Mutating a nanobody against a Pasteurella immunity protein

The target is the self-protective colicin-like immunity protein from Pasteurella.

Target sequence: MVTPLIQFAIDFDKGKVSAFDFSDQYLDMWNSGDKTIGKHDKETGLVAAKIRSACDDYYPGDNYMIDENQFREEVRQYLSEINH

Starting nanobody, numbered sequentially rather than by an antibody scheme: QVQLVESGGGLVQAGGSLRLSCAASGSIFGIYVMGWYRQAPGKERELVAAITGGGRTNYADSVKGRFTISRDNAKNTVYLQMNSLKPEDTAVYYCNFKLYLLGGGRRTREEYWGKGTPVTVSS

Computed backbone of the complex, before any changes:
């Protein structure tokens, strides 16, 4: 159930990493072709993809994208869709 | 490099509609946001509407409910449907394209502007 991508999102939800660092590193991990993509667990794979989509829509200082508070709330909400 | 081609501006009576289009071409990779800004005479350029790669939209309060932004990802084209036009919508409308490039674990932003298309709404 918990993959490296999901664990990283949990660490972000706990305040262990800044939003900008999280979003950039999450995208980097996603693009690497890492085995953390949930091919054997559809529910976890869908949540990881939703979090990736939220990362795409967050960039500090851009007022036409989601702000940090909304970004954190979305990640928390997506994580709540799975047991972790 | 990214090039922007705008169309659809012009003169229209109040209450009327126009549809603006802006096609982006060139080397387009990664995550990008497309949008429309406008500048009326004597005023600063302001955001009208933007749409993210994931389809999230943001509108200026003055156009909510009247304007709709959309995109066709296959054509890298953004549209602005402008309904119920008012004289205060008169401005030069600019297409904007923001490309977010991830390199070395850090995104950077490149920004491109169209040359603008005038819209005049008469009483």

All structures and effects on binding described here are computed predictions, not measurements.

The first trial makes Y100F in CDR3, and predicted target engagement is reduced relative to the starting design. The binder's Y100 lies against target Y59 and M65 and hydrogen bonds to D62 and Y64. Phenylalanine keeps the ring, yet the variant has no reliable pose, so I suspect the missing hydroxyl helps position the loop.

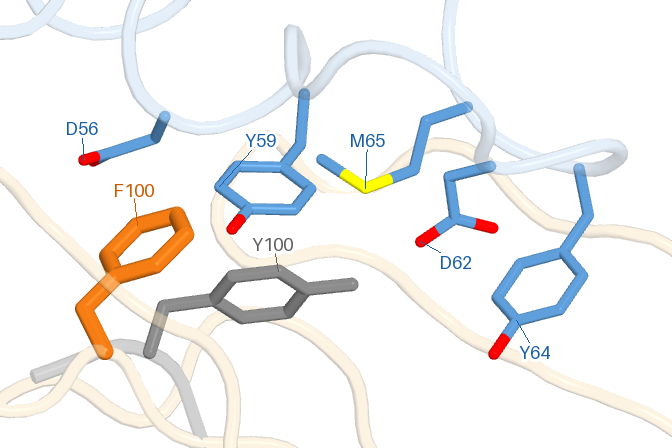
Y100F, with the old side chain in gray, the new one in orange, and target Y59, D62, Y64 and M65 in blue. Only one of the repeated predictions is pictured each time, with dashes for its possible hydrogen bonds; only those that persist from model to model count as bonds in the text.

Following V33L in CDR1, predicted affinity decreases. The binder's V33 rests against target Y64, and with leucine the nanobody cannot be placed with confidence. Both side chains are nonpolar, which points to size: there may be no room for an extra carbon beside that ring.

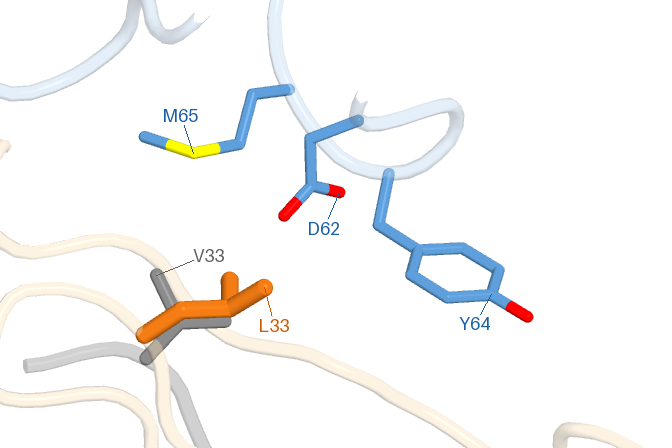
V33L beside target D62, Y64 and M65.

The way I see it, R106Y in CDR3 is a loss for predicted binding. The arginine leans on target F20 while forming salt bridges with D21 and D24. Tyrosine could in principle meet the aromatic ring, but it brings no charge for the acids, which may be why the binding mode becomes uncertain.

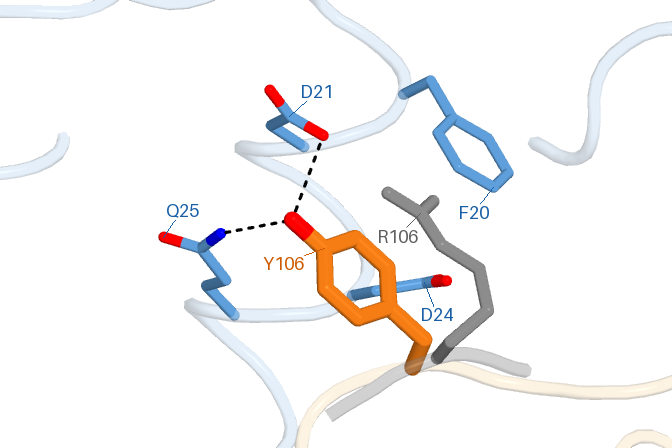
R106Y beside target F20, D21 and D24.

For R107W, next along the loop, the predicted verdict is unfavorable. The binder's R107 forms a salt bridge and a backbone hydrogen bond with target D24, hydrogen bonds to S23 and the backbone of C55 and Y58, and lies along L27 and Y59. Tryptophan gives no convincing complex. A rigid, neutral indole probably cannot satisfy polar partners arranged around an arginine.

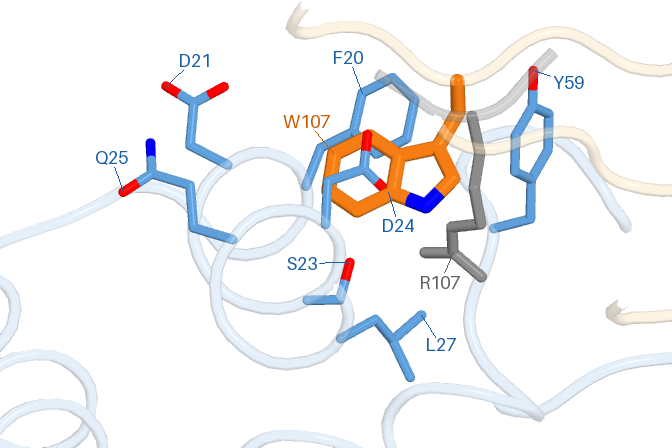
R107W laid onto the earlier design's pose, near target S23, D24, L27 and Y59.

The binder bearing R56K in CDR2 is predicted to stick less well than the starting design. R56 pairs with target D57 and E74 and touches I66. Lysine preserves the charge but leaves the pose unresolved, suggesting that the broad guanidinium group spans these acids better than a single ammonium group can.

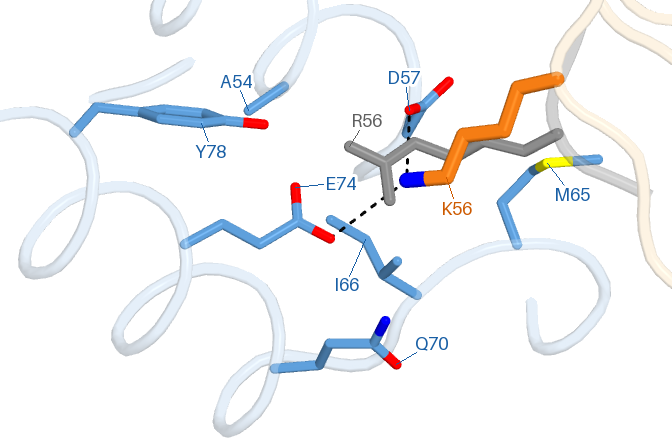
R56K among target D57, I66 and E74.

With R107G, computed binding worsens, and no dependable pose emerges. Glycine removes the entire side chain that reaches target S23, D24 and the backbone of C55 and Y58. It may also loosen CDR3, and I cannot separate those two costs.

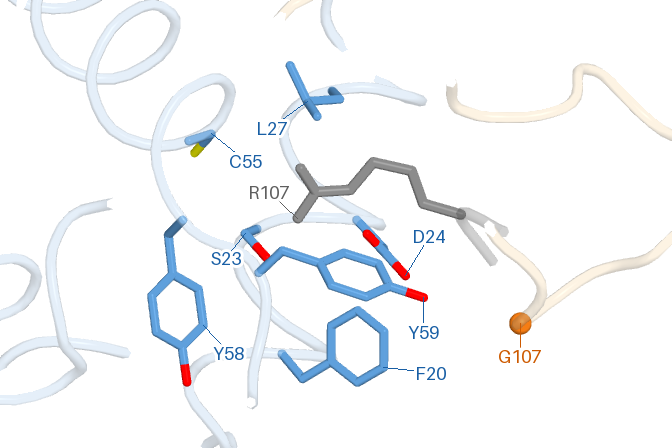
R107G laid onto the earlier design's pose, near target S23, D24, C55 and Y58.

The next trial combines N58K/K98R, and modelled target engagement improves over the starting design. In CDR2, N58 hydrogen bonds to the backbone of target N63 and contacts Y64; K58 does both and also reaches the backbone of M65. In CDR3, K98 simply rests on target Y64, whereas R98 adds a salt bridge to D62 and a hydrogen bond to N63.

The surroundings adjust too. The binder's framework Y37 now hydrogen bonds to target N63 and meets Y64, and binder N96 gains a hydrogen bond to target Y64 as binder Y100 loses its own. Long cationic donors seem to suit this loop of acid and accessible backbone, though neither mutation can be credited alone. Both carry forward in the best design so far.

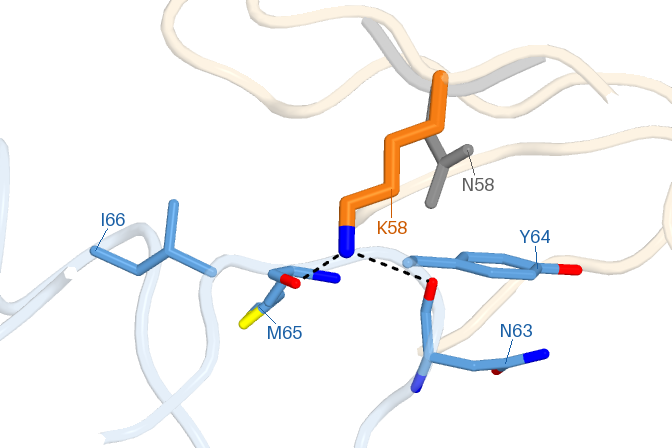
N58K beside target N63, Y64 and M65.

On that background, R107K sharply decreases predicted affinity, and the complex is no longer well defined. Lysine could still pair with target D24, but it lacks arginine's planar spread of donors for S23 and the backbone of C55 and Y58. Taken with tryptophan and glycine, this suggests that the site needs arginine's geometry as well as its charge.

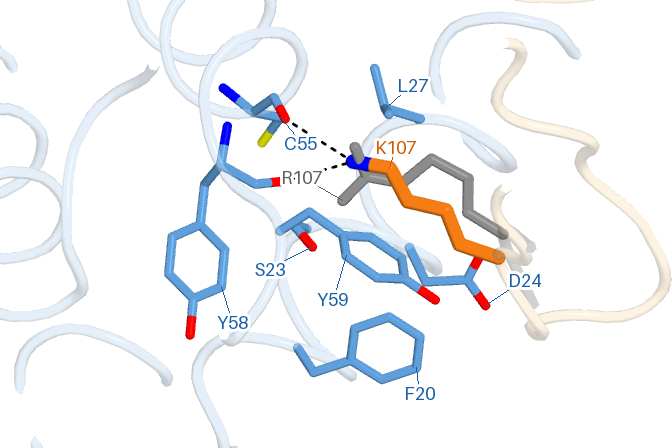
R107K among target S23, D24, C55 and Y58.

I read V33T as a large loss for predicted binding. Threonine is nearly the same shape as the valine touching target Y64, yet the variant finds no trustworthy placement. Bulk is an unlikely explanation here. More plausibly, exchanging a methyl for a hydroxyl buries a polar group without a partner.

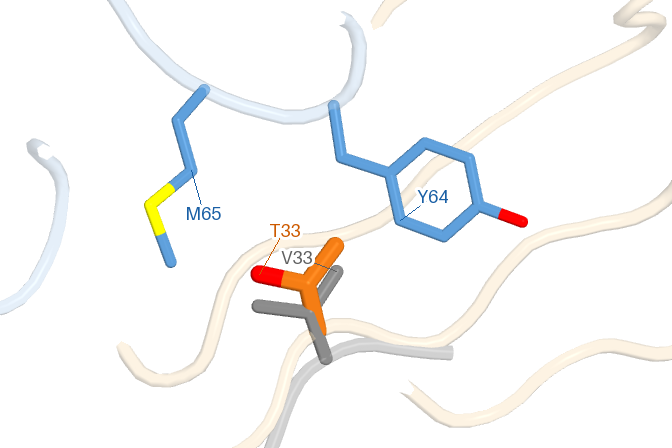
V33T laid onto the earlier design's pose, beside target Y64 and M65.

Looking at R106N, the computed verdict is strongly unfavorable, with the binder's position left in doubt. Asparagine can donate hydrogen bonds, but it is neutral and much shorter than arginine. It presumably cannot cover target F20 while also engaging D21 and D24.

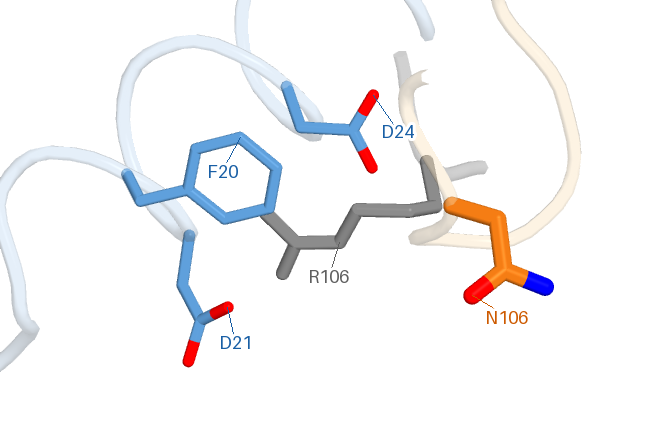
R106N beside target F20, D21 and D24.

The binder bearing N96M in CDR3 is expected to hold the target less well than the best design so far. N96 both touches and hydrogen bonds to target Y64, and methionine keeps only the packing. The hydrogen bonds from binder Y37 and R98 to target N63 also disappear, so the small amide may support the wider polar network around this loop.

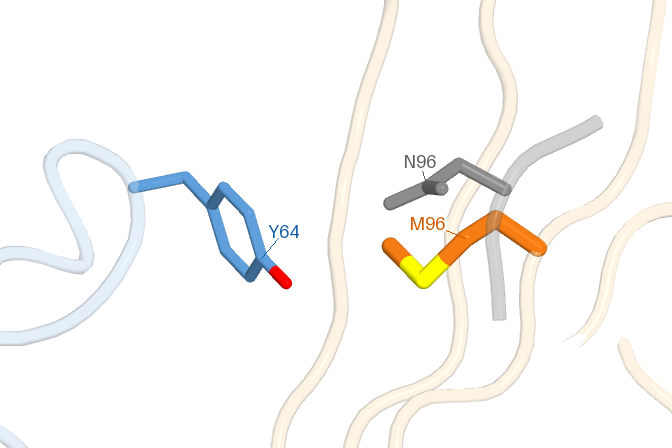
N96M beside target Y64.

With R56V/N96R, predicted binding is much worse, and there is no reliable structure to inspect. Valine cannot reproduce the salt bridges from binder R56 to target D57 and E74, while arginine puts a long, charged chain where N96 meets target Y64. Either change, or both, could be responsible.

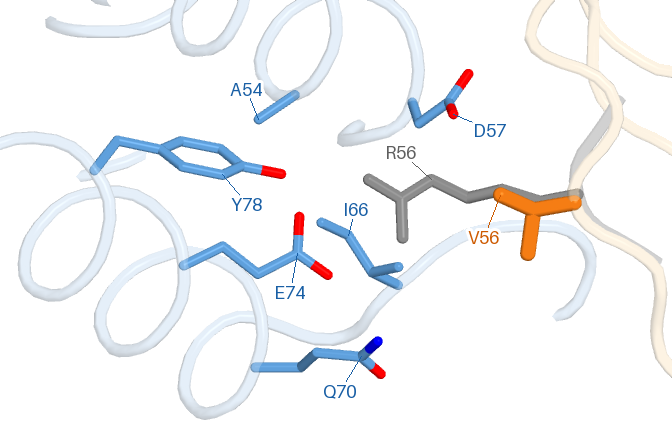
R56V laid onto the earlier design's pose, near target D57, I66 and E74.

The effect of A50V/R106S is a large reduction in modelled engagement. The binder's A50, in CDR2, sits against target Y64, where valine might crowd the ring. Serine at 106 gives up the reach and charge that serve target F20, D21 and D24. The pose is uncertain, and although the other R106 mutations make serine a suspect, this pair does not tell us what A50V does alone.

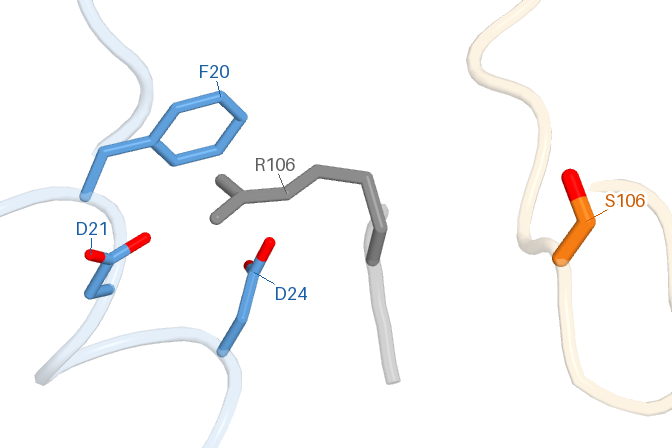
R106S laid onto the earlier design's pose, near target F20, D21 and D24.

Following R56T, computed affinity falls far below that of the best design so far, and no clear binding mode remains. Threonine is short and uncharged, so it is unlikely to bridge target D57 and E74. Since lysine also falls short here, I infer a preference for arginine's combination of length, charge and shape.

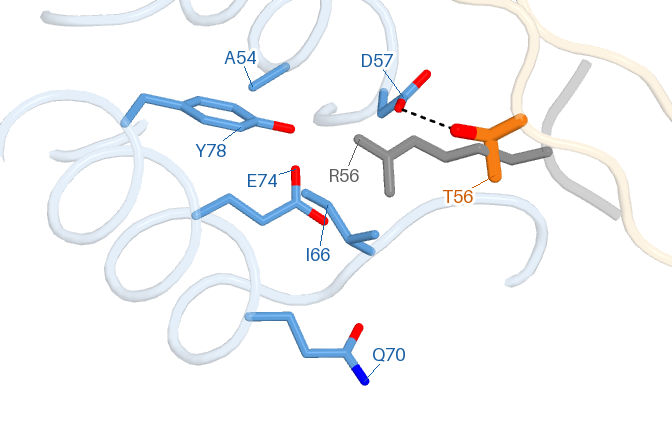
R56T among target D57, I66 and E74.

To my eye, G53W in CDR2 is a gain for predicted binding. The glycine has no consistent contact with the target, whereas tryptophan lies against target D56, and the backbone of neighboring binder G54 gains a hydrogen bond to target D57. The indole probably covers unused surface and may settle the turn against the helix. W53 joins K58 and R98 in the best design so far.

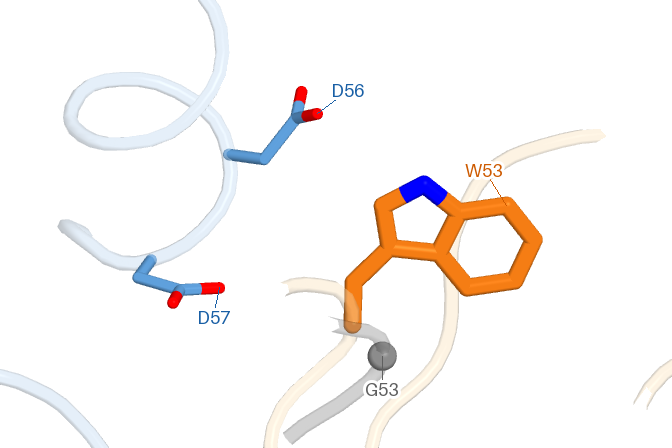
G53W beside target D56 and D57.

The binder bearing V33A is predicted to stick better than that design, and the mutation carries forward. Alanine still touches target Y64, and binder Y100 now packs against target D62. A smaller side chain may let the target loop seat more comfortably. That would fit the whole series, with leucine too bulky, threonine too polar and valine a little larger than ideal.

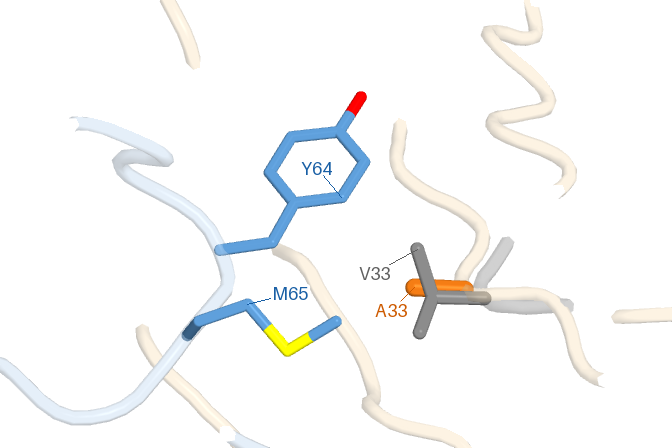
V33A beside target Y64 and M65.

For R109K in CDR3, the predicted verdict is neutral, and the best design so far keeps its arginine. Both residues rest on target Y59 and form a salt bridge with D62. Unlike binder positions 56 and 107, this one appears content with either long, positive side chain.

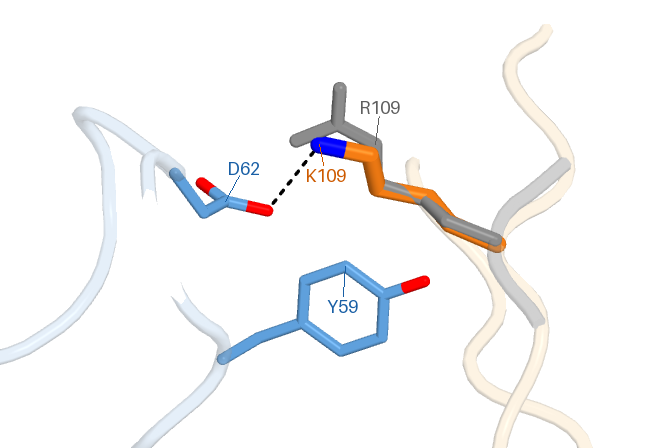
R109K beside target Y59 and D62.

With R98K/Y100L, modelled binding worsens greatly. K98 retains the salt bridge to target D62 and the contact with Y64, but loses the hydrogen bond to N63. L100 still meets target Y59, but gives up tyrosine's packing against D62 and M65 and its hydrogen bond to D62. Binder L102 also loses contact with target L27 and D28, suggesting that the disturbance spreads along CDR3. The Y100F result makes me suspect the lost tyrosine, but the two mutations are not separated here.

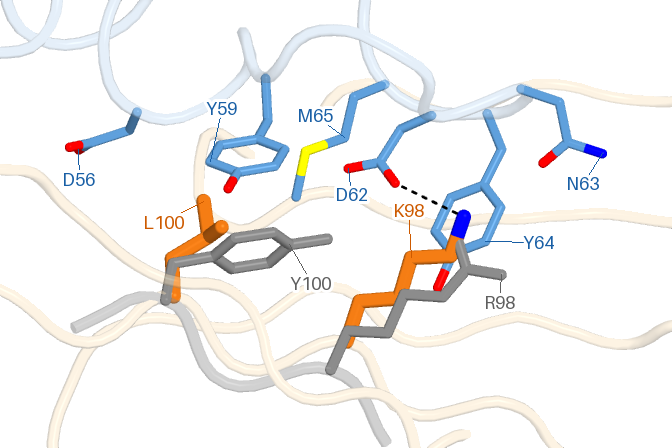
R98K/Y100L among target Y59, D62, N63, Y64 and M65.

The best design overall carries V33A/G53W/N58K/K98R. It is predicted to bind far better than the starting nanobody, and its interface is modelled with confidence.

Final sequence: QVQLVESGGGLVQAGGSLRLSCAASGSIFGIYAMGWYRQAPGKERELVAAITWGGRTKYADSVKGRFTISRDNAKNTVYLQMNSLKPEDTAVYYCNFRLYLLGGGRRTREEYWGKGTPVTVSS

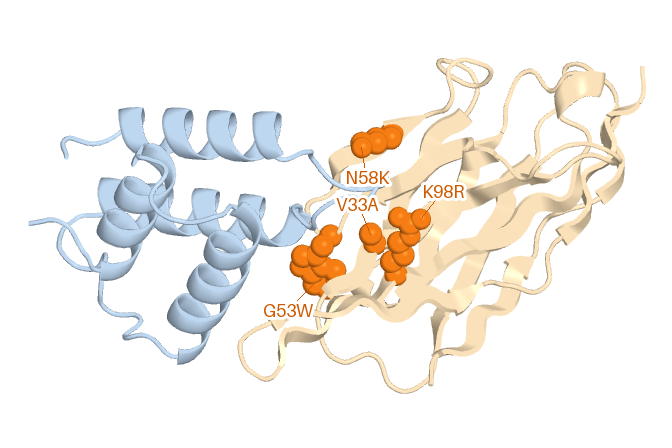
The final complex, with the target in pale blue, the binder in pale orange and the side chains that differ from the start as orange spheres.

Against this acidic surface, the predictions favor arginine wherever one side chain must serve several partners. Binder R56 bridges target D57 and E74, R106 covers target F20 while pairing with D21 and D24, and R107 ties target S23 and D24 to the backbone of C55 and Y58. Every replacement tried at these positions is disfavored, including lysine at 56 and 107, whereas position 109 accepts it.

Around the target loop from D62 to M65, they favor a close fit to Y64 surrounded by hydrogen bonds. On the binder, that means a small nonpolar residue at 33, asparagine at 96, tyrosine at 100, and the K58/R98 pair supported by framework Y37. Bulk is welcome at 53, where tryptophan covers target D56. The changes to avoid, by these predictions, are adding size or polarity at 33, removing the polar groups at 96 and 100, and trading away the arginines at 56, 106 and 107.